# An antibody Fv against a Shinella phage tail assembly protein

The starting design is an antibody Fv that sits against a mostly helical, hydrophobic surface of a phage tail assembly protein from Shinella.

Target sequence: MTTISLSKPISNGAKTVSSLTWRTIKLGDYPVILTACSSLAQGQLGAFSEDLLNLLAHFSGLPRSAVDEIDEVDGQPVLDSLADHLAAHMAKLKN

Starting design: VH: EVQLQQSGPELVKPGASVKISCKASGYKSSFGIDHWVKQSHGKSLEWVGYTFALGPLTGYNQKFKSKATLTLDNSSRTAYMELRSLTSEDSAVYYCVRISFTPDGFLLIYWGQGTTLTVSS VL: DIKMTQSPSSMYASLGERVTITCKASQGISYFLSWFQQKPGKSPKTLIYRADKLEDGVPSRFSGSGSGQDYSLTISSLEYEDMGIYYCLQNFVLPLTFGAGTKLELK

Modelled complex:
């Protein structure tokens, strides 16, 4: 499990969220990943950027409405943390 | 502080091949798209293609499909562009360009220092 | 492919002058436009991303505006270090496409 702290906490309903924890990758997670890959393969970078937000919601377990509230200051660190999480599973096969 | 370090300048003869590298440092993630761009003799820039670690995916500008081969070694965070069957028209500065993503779209564009390729008879 | 038409191709301007450079896309690009500067012998330096967002470390005299197909870069008061070539880049769809550049020279 990988966790990233938010500099500016967000709300999910009545709950305050100050960190995100990524789900482990399972077979059922592949459709959301493949959607993003398909947008990029088709050269649709606008759609690809939207797909990344959906990927973020999927792996954080938050609704999209909460993800949309992530402050600009946290945007890049959060996406980098998710990308590292996804990449780490591929990398451990090489050890 | 993301940095892209490209391999050094190349002077080659027509008909040869060359492989240019671009090593990324200063960040951990691979959600960025690694692009290659050609700049000929003070002219406008042309997009060659990209590599992307997840998938993995590679895409090409139609103009460069028969000229370039793009690969990515994600473990070393190094992208490669091989140019083959070189002619004087391939003489240019080649840049690797990484575009990182943010929730509001593409945010950060990082440029390598450039690799000068001279194809000389 | 999205064609980026950049104007002017070159210009002379005086110190302190307000300078505006434009790019027109052949279709809407939804603010997926960046501006960058290139000085002789140097790699490009990004100034503006997503049409109007100033990159960290770029002086506040630079600003971007526009929507849909029409975008502009403005330098509110030209300084000596602003000489160079300016380009726009759309990153809405592949292939990435660039303006032809605007060479900015001191009058």
């Amino acid at each position: 499990m990988t966790t990233i702290s938010l500099s500016k906490p967000i709300s999910n309903g009545a709950k305050t969220v100050s960190s995100l924890t990524w789900r482990t990758i399972k077979l059922g997670d592949y459709p959301v990943i493949l959607t993003a890959c398909s947008s990029l393969a088709q050269g649709q970078l606008g759609a690809f950027s939207e797909d990344l937000l959906n990927l973020l919601a999927h792996f954080s377990g938050l609704p999209r409405s909460a993800v949309d509230e992530i402050d600009e200051v946290d945007g890049q660190p959060v996406l980098d943390s998710l990308a590292d999480h996804l990449a780490a599973h591929m990398a451990k096969l090489k050890n | 502080e993301v940095q892209l370090q490209q391999s050094g300048p190349e002077l080659v003869k027509p008909g040869a091949s060359v492989k240019i590298s671009c090593k990324a440092s200063g960040y951990k993630s691979s959600f960025g798209i690694d692009h290659w761009v050609k700049q000929s003799h003070g002219k406008s820039l042309e997009w060659v293609g990209y590599t992307f670690a997840l998938g993995p995916l590679t895409g090409y500008n139609q103009k460069f499909k028969s000229k370039a081969t793009l690969t990515l070694d994600n473990s070393s965070r190094t992208a490669y562009m091989e140019l083959r069957s070189l002619t004087s028209e391939d003489s240019a500065v080649y840049y690797c360009v990484r575009i990182s993503f943010t929730p509001d779209g593409f945010l950060l564009i990082y440029w390598g220092q450039g690799t000068t390729l001279t194809v000389s008879s | 492919d999205i064609k980026m038409t950049q104007s002017p191709s070159s210009m002379y301007a005086s110190l302190g002058e307000r300078v505006t450079i434009t790019c027109k896309a052949s279709q809407g690009i939804s603010y997926f436009l960046s501006w960058f500067q290139q000085k002789p012998g140097k790699s490009p330096k990004t100034l503006i991303y997503r049409a109007d967002k100033l990159e960290d470390g770029v002086p506040s005299r630079f600003s971007g505006s526009g929507s849909g197909q029409d975008y502009s870069l403005t330098i509110s008061s030209l300084e000596y270090e602003d000489m160079g070539i300016y380009y726009c880049l759309q990153n809405f769809v592949l292939p990435l496409t660039f303006g032809a550049g605007t060479k900015l020279e001191l009058k």

The structures and outcomes described here come from a structural model, and are plausible predictions that no experiment has checked. Antibody residues are marked HC (heavy chain) or LC (light chain) and numbered sequentially along each chain. Unmarked residues belong to the target.

HC F31 lies among L52, L55, L79, L82, A83 and L86, while HC I33 and HC F52 cover L40 and F48. LC F92 and LC L94 make backbone hydrogen bonds to G43, L45 and G46. Each mutant is compared with the baseline, the best design so far.

## The heavy-chain aromatics

What happens with F to K at HC position 31, F to W at HC 52 and F to Y at LC 92? These phenylalanines touch the leucine cluster, the L40/F48 patch and G46, respectively. Predicted affinity decreases. HC W52 adds C37 and LC Y92 keeps its contacts, but HC K31 touches only A83 and D84. Leaving the leucines uncovered is the likeliest cost.

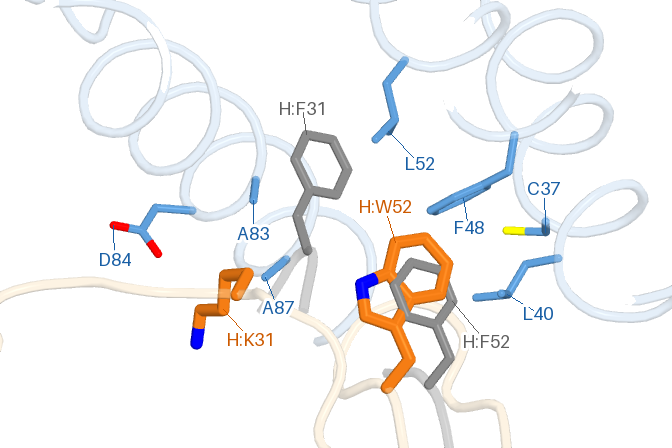
HC F31K and F52W near L40, F48, A83 and D84, with old side chains gray, new ones orange and target residues blue. Here and below, any dashes link polar atoms that lie close in one sampled model; a bond that most other predictions lack is treated as absent in the text.

How about F to W at HC 31 in that cluster, Y to F at HC 50 against L40, and V to H at LC 93, which grazes G43 to L45? This mutant is a poorer predicted binder. HC W31 keeps its neighbours and hydrogen-bonds to the L79 backbone, HC F50 still meets L40, and LC H93 rests on Q44. The contacts do not explain the decline.

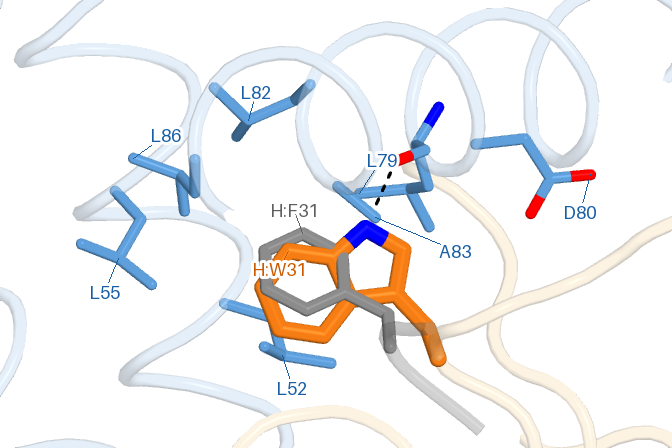
HC F31W among L52, L55, L79, L82 and L86.

What follows from F to Q at HC 52, over L40 and F48, with L to D at HC 107, which has no steady contact? The pair is expected to hurt. HC Y27 picks up Q76, but HC Q52 loses F48, suggesting that a polar amide poorly replaces a ring here. HC D107 finds no partner.

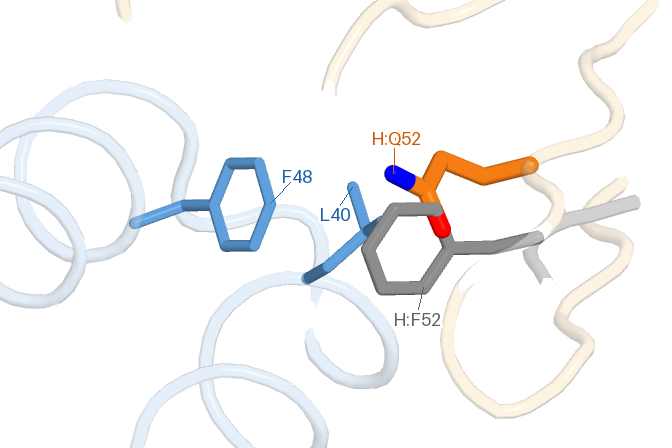
HC F52Q beside L40 and F48.

Suppose we make F to L at HC 31 in the cluster, plus K to T at HC 28 and S to D at HC 100, which brush D84 and Q76? The set is predicted to be tolerated, without displacing the baseline. HC L31 retains only L52, L82 and A83, but a new hydrogen bond from HC D100 to Q76 may compensate.

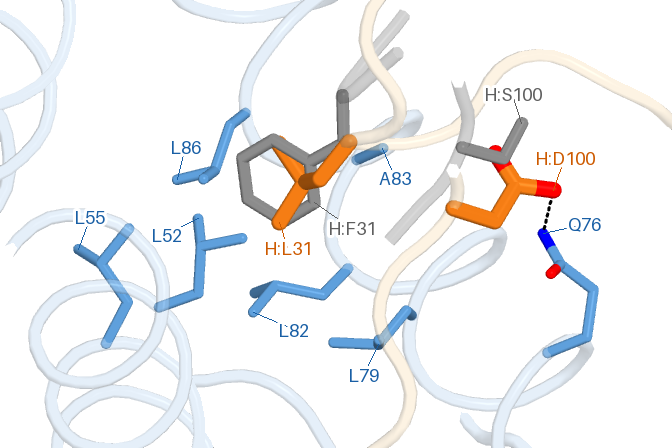
HC F31L and S100D with L52, Q76, L82 and A83.

## The third loops and the periphery

Next, what of G to A at HC 55, P to S at HC 103 and L to I at LC 94? The glycine has no steady partner, the proline touches L53 and G75, and the leucine meets G43 and L45. Predicted affinity holds level. HC S103 trades its packing for contact with I70, including a hydrogen bond to its backbone. LC I94 keeps the G43 bond, which needs only main-chain atoms.

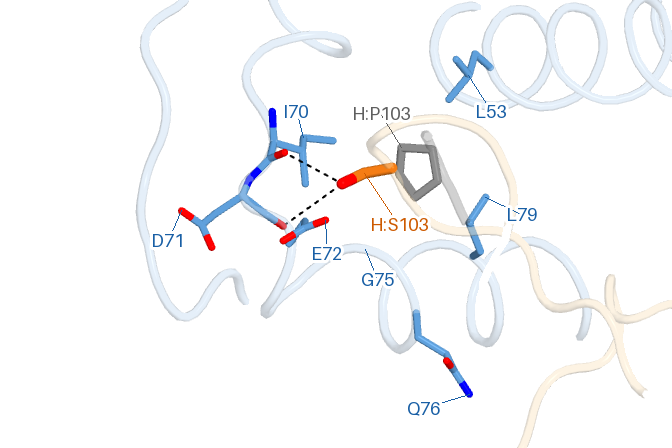
HC P103S near L53, I70 and G75.

And if P to D at HC 103 and L to Y at LC 94, from those same surroundings, accompany F to L at HC 31 in the cluster? This is predicted to be severely damaging, and the model cannot place the antibody reliably. Since HC L31 is tolerated in an earlier mutant, suspicion falls on a charge near L53 or a bulky ring near G43.

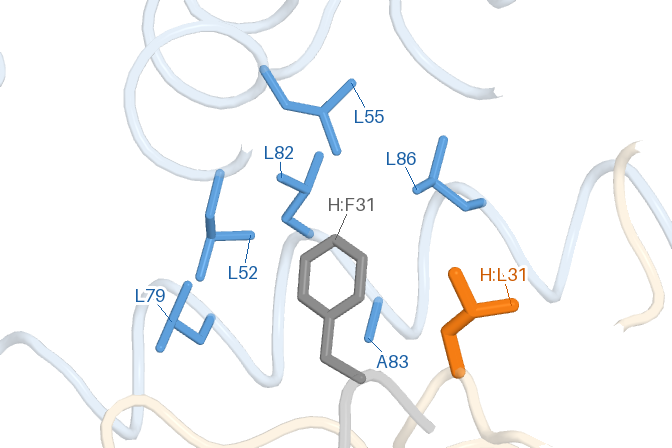
HC F31L with L52, L55, L79, L82 and L86.

What about S to N at HC 29, which hydrogen-bonds to D80, and S to P at HC 100, barely touching Q76? Predicted binding is essentially unchanged. HC N29 bonds to Q76 instead, and HC K28 forms a salt bridge with D84, while some packing on L40, A41 and F48 disappears. Gains and losses may cancel.

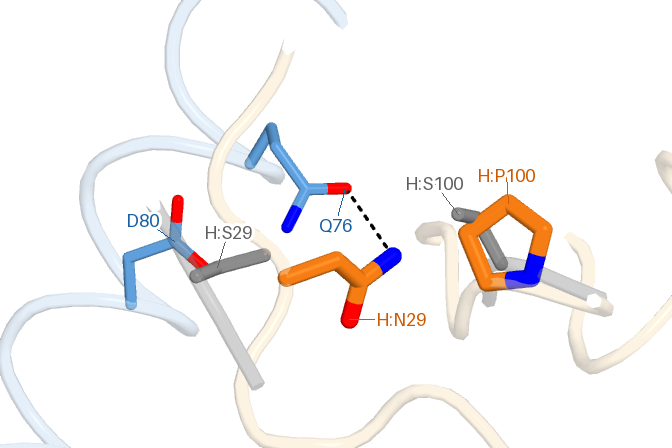
HC S29N and S100P near Q76 and D80, with the old binder laid onto the new pose.

Now take S to P at HC 29, the same D80 partner, with P to D at HC 56, which has no steady contact: what results? Predicted affinity increases, and both mutations enter the baseline. The D80 hydrogen bond goes and HC D56 has no partner, but HC L54 gains A83 and A87. That packing also appears in an earlier neutral mutant, so loop shape may matter more, with proline perhaps stiffening the first HC loop.

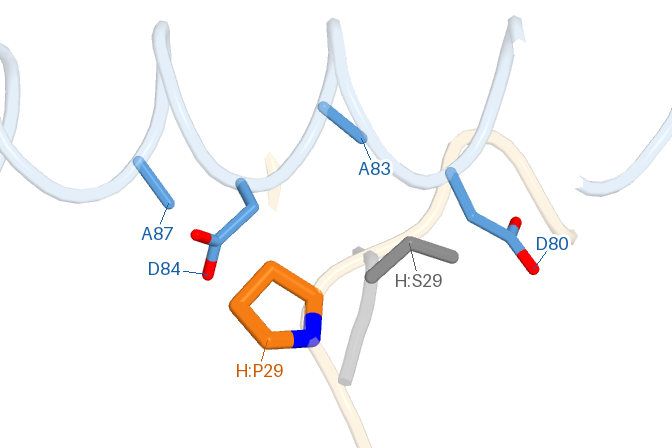
HC S29P beside D80, A83, D84 and A87.

## Around L53, I70 and G75

HC P103 now touches L56, G75 and L79. How does P to A there fare, with F to D at LC 92, on G46, and V to L at LC 93, skimming Q44? The trio is predicted to be tolerated, with no gain. HC A103 meets I70 and V78 and makes a backbone bond with G75, while LC L93 packs on Q44. LC D92 keeps the backbone bonds to L45 and G46, so the ring may be dispensable.

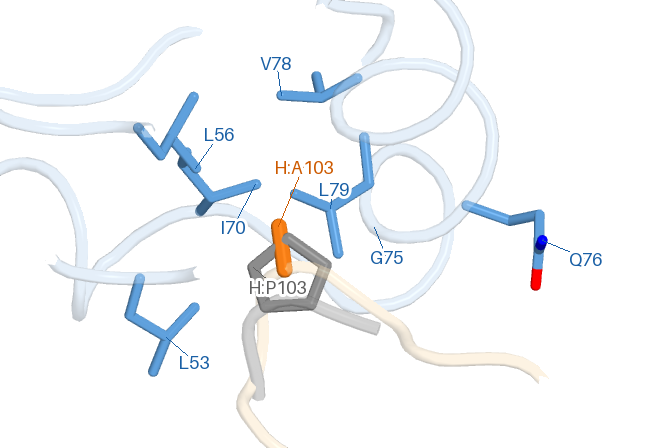
HC P103A with I70, G75 and V78.

What if that proline instead goes from P to L at HC 103, alongside L to M at the unengaged HC 107? The pair is expected neither to help nor to hurt. HC L103 touches I70, G75 and L79, and HC M107 reaches L45. Losing a hydrogen bond between LC Y49 and E72 may offset this.

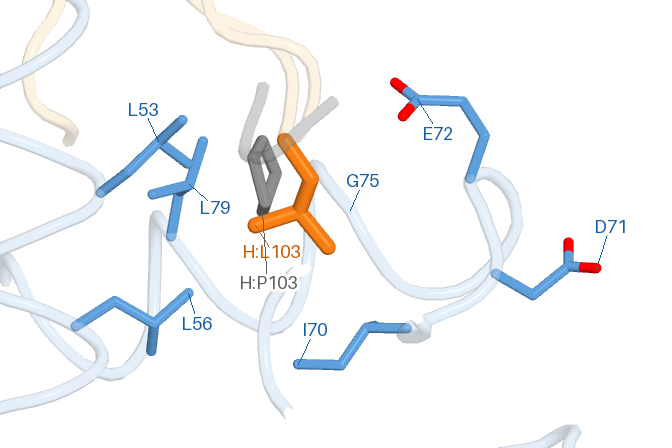
HC P103L with L56, I70, G75 and L79.

How does P to L at HC 103 do with L to M at HC 57, on C37 and L40, and S to D at HC 100, near Q76? This is a better predicted binder, and all three mutations carry forward. HC M57 adds A41, HC L103 spans L53, I70, G75 and L79, and HC D100 only grazes Q76. Broader hydrophobic coverage is a plausible reason, though no single mutation can take the credit.

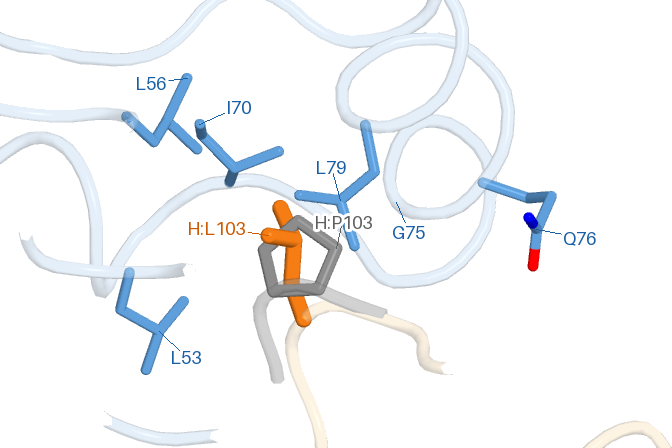
HC P103L among L53, I70, G75 and L79.

What comes of L to V at HC 103 in that site, F to R at HC 31 in the cluster, and Y to M at HC 50, on L40? Predicted affinity decreases sharply. HC R31 leaves the leucines for a salt bridge with D80, HC V103 loses L53 and I70, and HC M50 scarcely reaches L40. The new polar contacts apparently cannot repay so much lost packing.

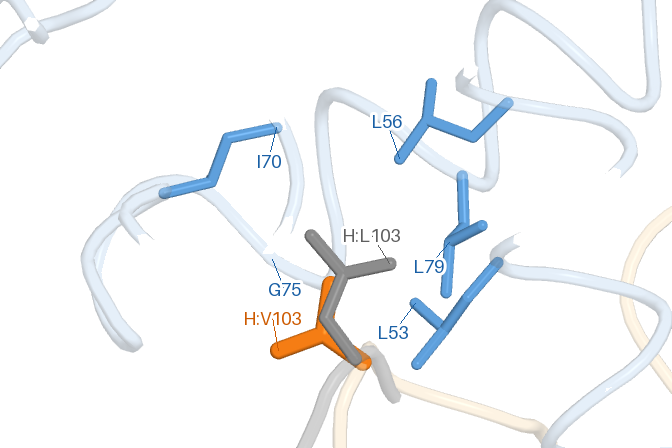
HC L103V with L53, I70, G75 and L79.

## The first HC loop and its neighbours

Consider S to F at HC 30, barely touching D80 and A83, and V to N at LC 93, barely touching G43 to L45: what do they do? They are predicted to be damaging. Neither gains a contact, and HC P29 and HC L54 both slip off A87. An exposed ring beside an aspartate probably earns little.

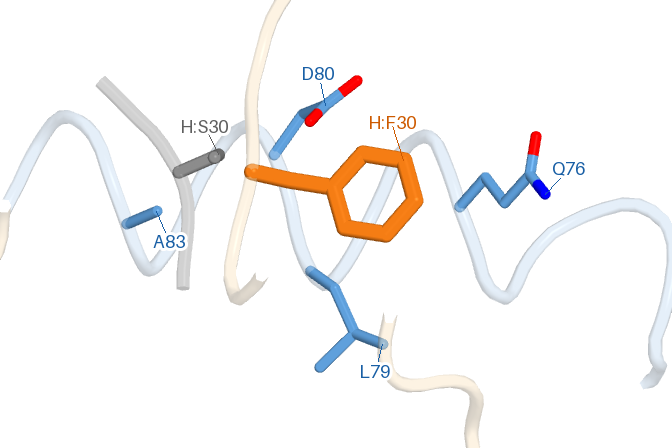
HC S30F near D80 and A83.

What about S to N at that same HC 30, with F to V at HC 31 and L to H at HC 103, both in hydrophobic sites? The combination is expected to hurt. HC N30 hydrogen-bonds to D80 and D84, but HC V31 keeps only L79. HC H103 leaves L53 and L79 for the stretch from I70 to E72. Lost packing again seems to outweigh new hydrogen bonds.

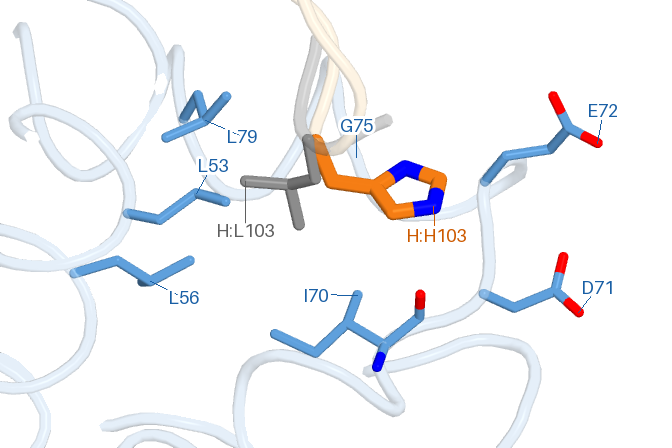
HC L103H with L53, I70, D71 and E72.

And S to K at HC 30, beside D80, with D to S at HC 104, close to E72, and L to M at HC 107, still without a steady contact? The set is predicted to be advantageous and becomes the baseline. HC K30 forms a salt bridge with D84 and a backbone bond to D80, which HC Y27 also engages. HC S104 replaces a like-charge approach to E72 with hydrogen bonds, and HC M107 covers L45. HC M107 also appears in a neutral mutant, so better charge matching is the likelier cause.

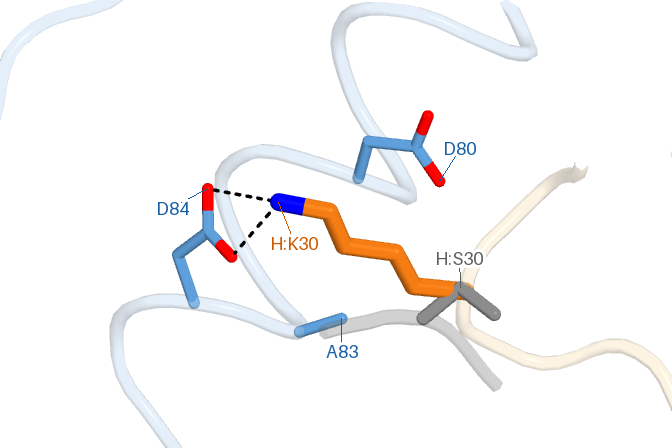
HC S30K with D80, A83 and D84.

What happens with G to W at HC 55, brushing M90 and A91, L to Y at HC 103, between L53 and L79, and V to T at LC 93, skimming Q44? The result is a poorer predicted binder. HC W55 reaches A36, C37 and F48, and HC Y103 reaches V67 but leaves L79. HC F31 loses L82 and HC L54 loses A87 and M90, so the added bulk may unseat existing packing.

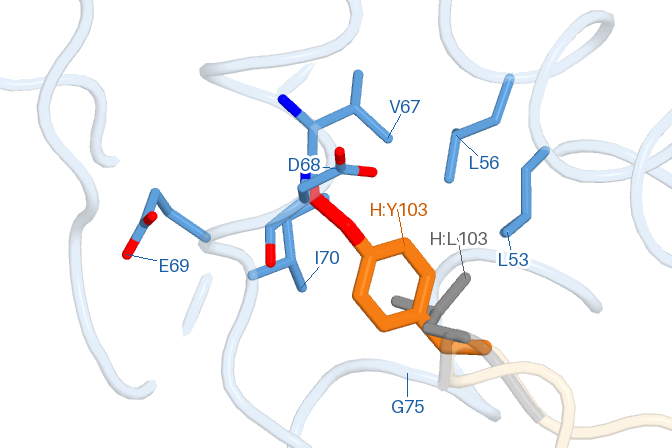
HC L103Y among L53, L56, V67 and I70.

What of F to I at HC 31, whose contacts now include M90, and M to I at HC 57, on C37, L40 and A41? Predicted affinity falls. HC I31 loses L82 and M90, and HC I57 barely meets L40. Both stay hydrophobic, but these shorter, branched side chains seem to lack reach.

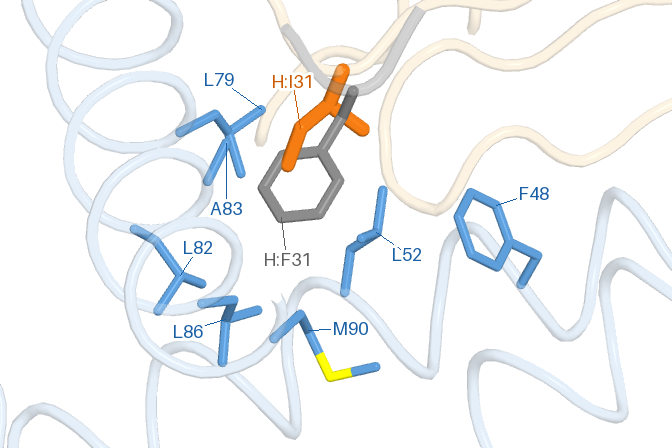
HC F31I with L52, L79, L82 and M90.

## The whole interface

The best design combines HC P29, K30, D56, M57, D100, L103, S104 and M107 with the original LC. It is a far better predicted binder than the start, with a confidently modelled interface.

Final design: VH: EVQLQQSGPELVKPGASVKISCKASGYKPKFGIDHWVKQSHGKSLEWVGYTFALGDMTGYNQKFKSKATLTLDNSSRTAYMELRSLTSEDSAVYYCVRIDFTLSGFMLIYWGQGTTLTVSS VL: DIKMTQSPSSMYASLGERVTITCKASQGISYFLSWFQQKPGKSPKTLIYRADKLEDGVPSRFSGSGSGQDYSLTISSLEYEDMGIYYCLQNFVLPLTFGAGTKLELK

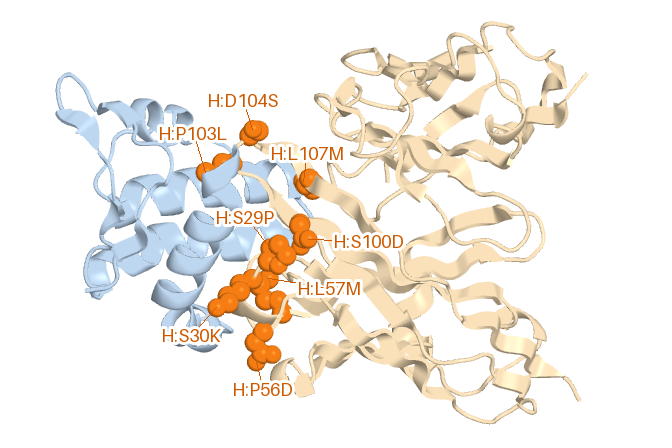
The final complex, with the target pale blue, the binder pale orange and side chains that differ from the start as orange spheres.

The predictions favor a hydrophobic centre. Keep phenylalanine at HC 31 against L52, L79 and L82, although leucine is tolerated in one combination. Keep HC I33, Y50 and F52 over the L40/F48 patch, and HC F101 on F48 and L52. Methionine suits HC 57, and leucine suits HC 103, where small residues can also be accommodated.

At the acidic rim, the predictions favor lysine at HC 30 facing D84 and a neutral hydrogen-bond donor at HC 104 facing E72, with proline at HC 29. LC 92 and LC 94 should preserve their backbone bonds to G43, L45 and G46.

Since the mutations come in groups, the warnings are inferences. The predictions argue against charged or beta-branched residues at HC 31, charge or large rings at HC 103, and giving up buried packing for polar contacts at the edge.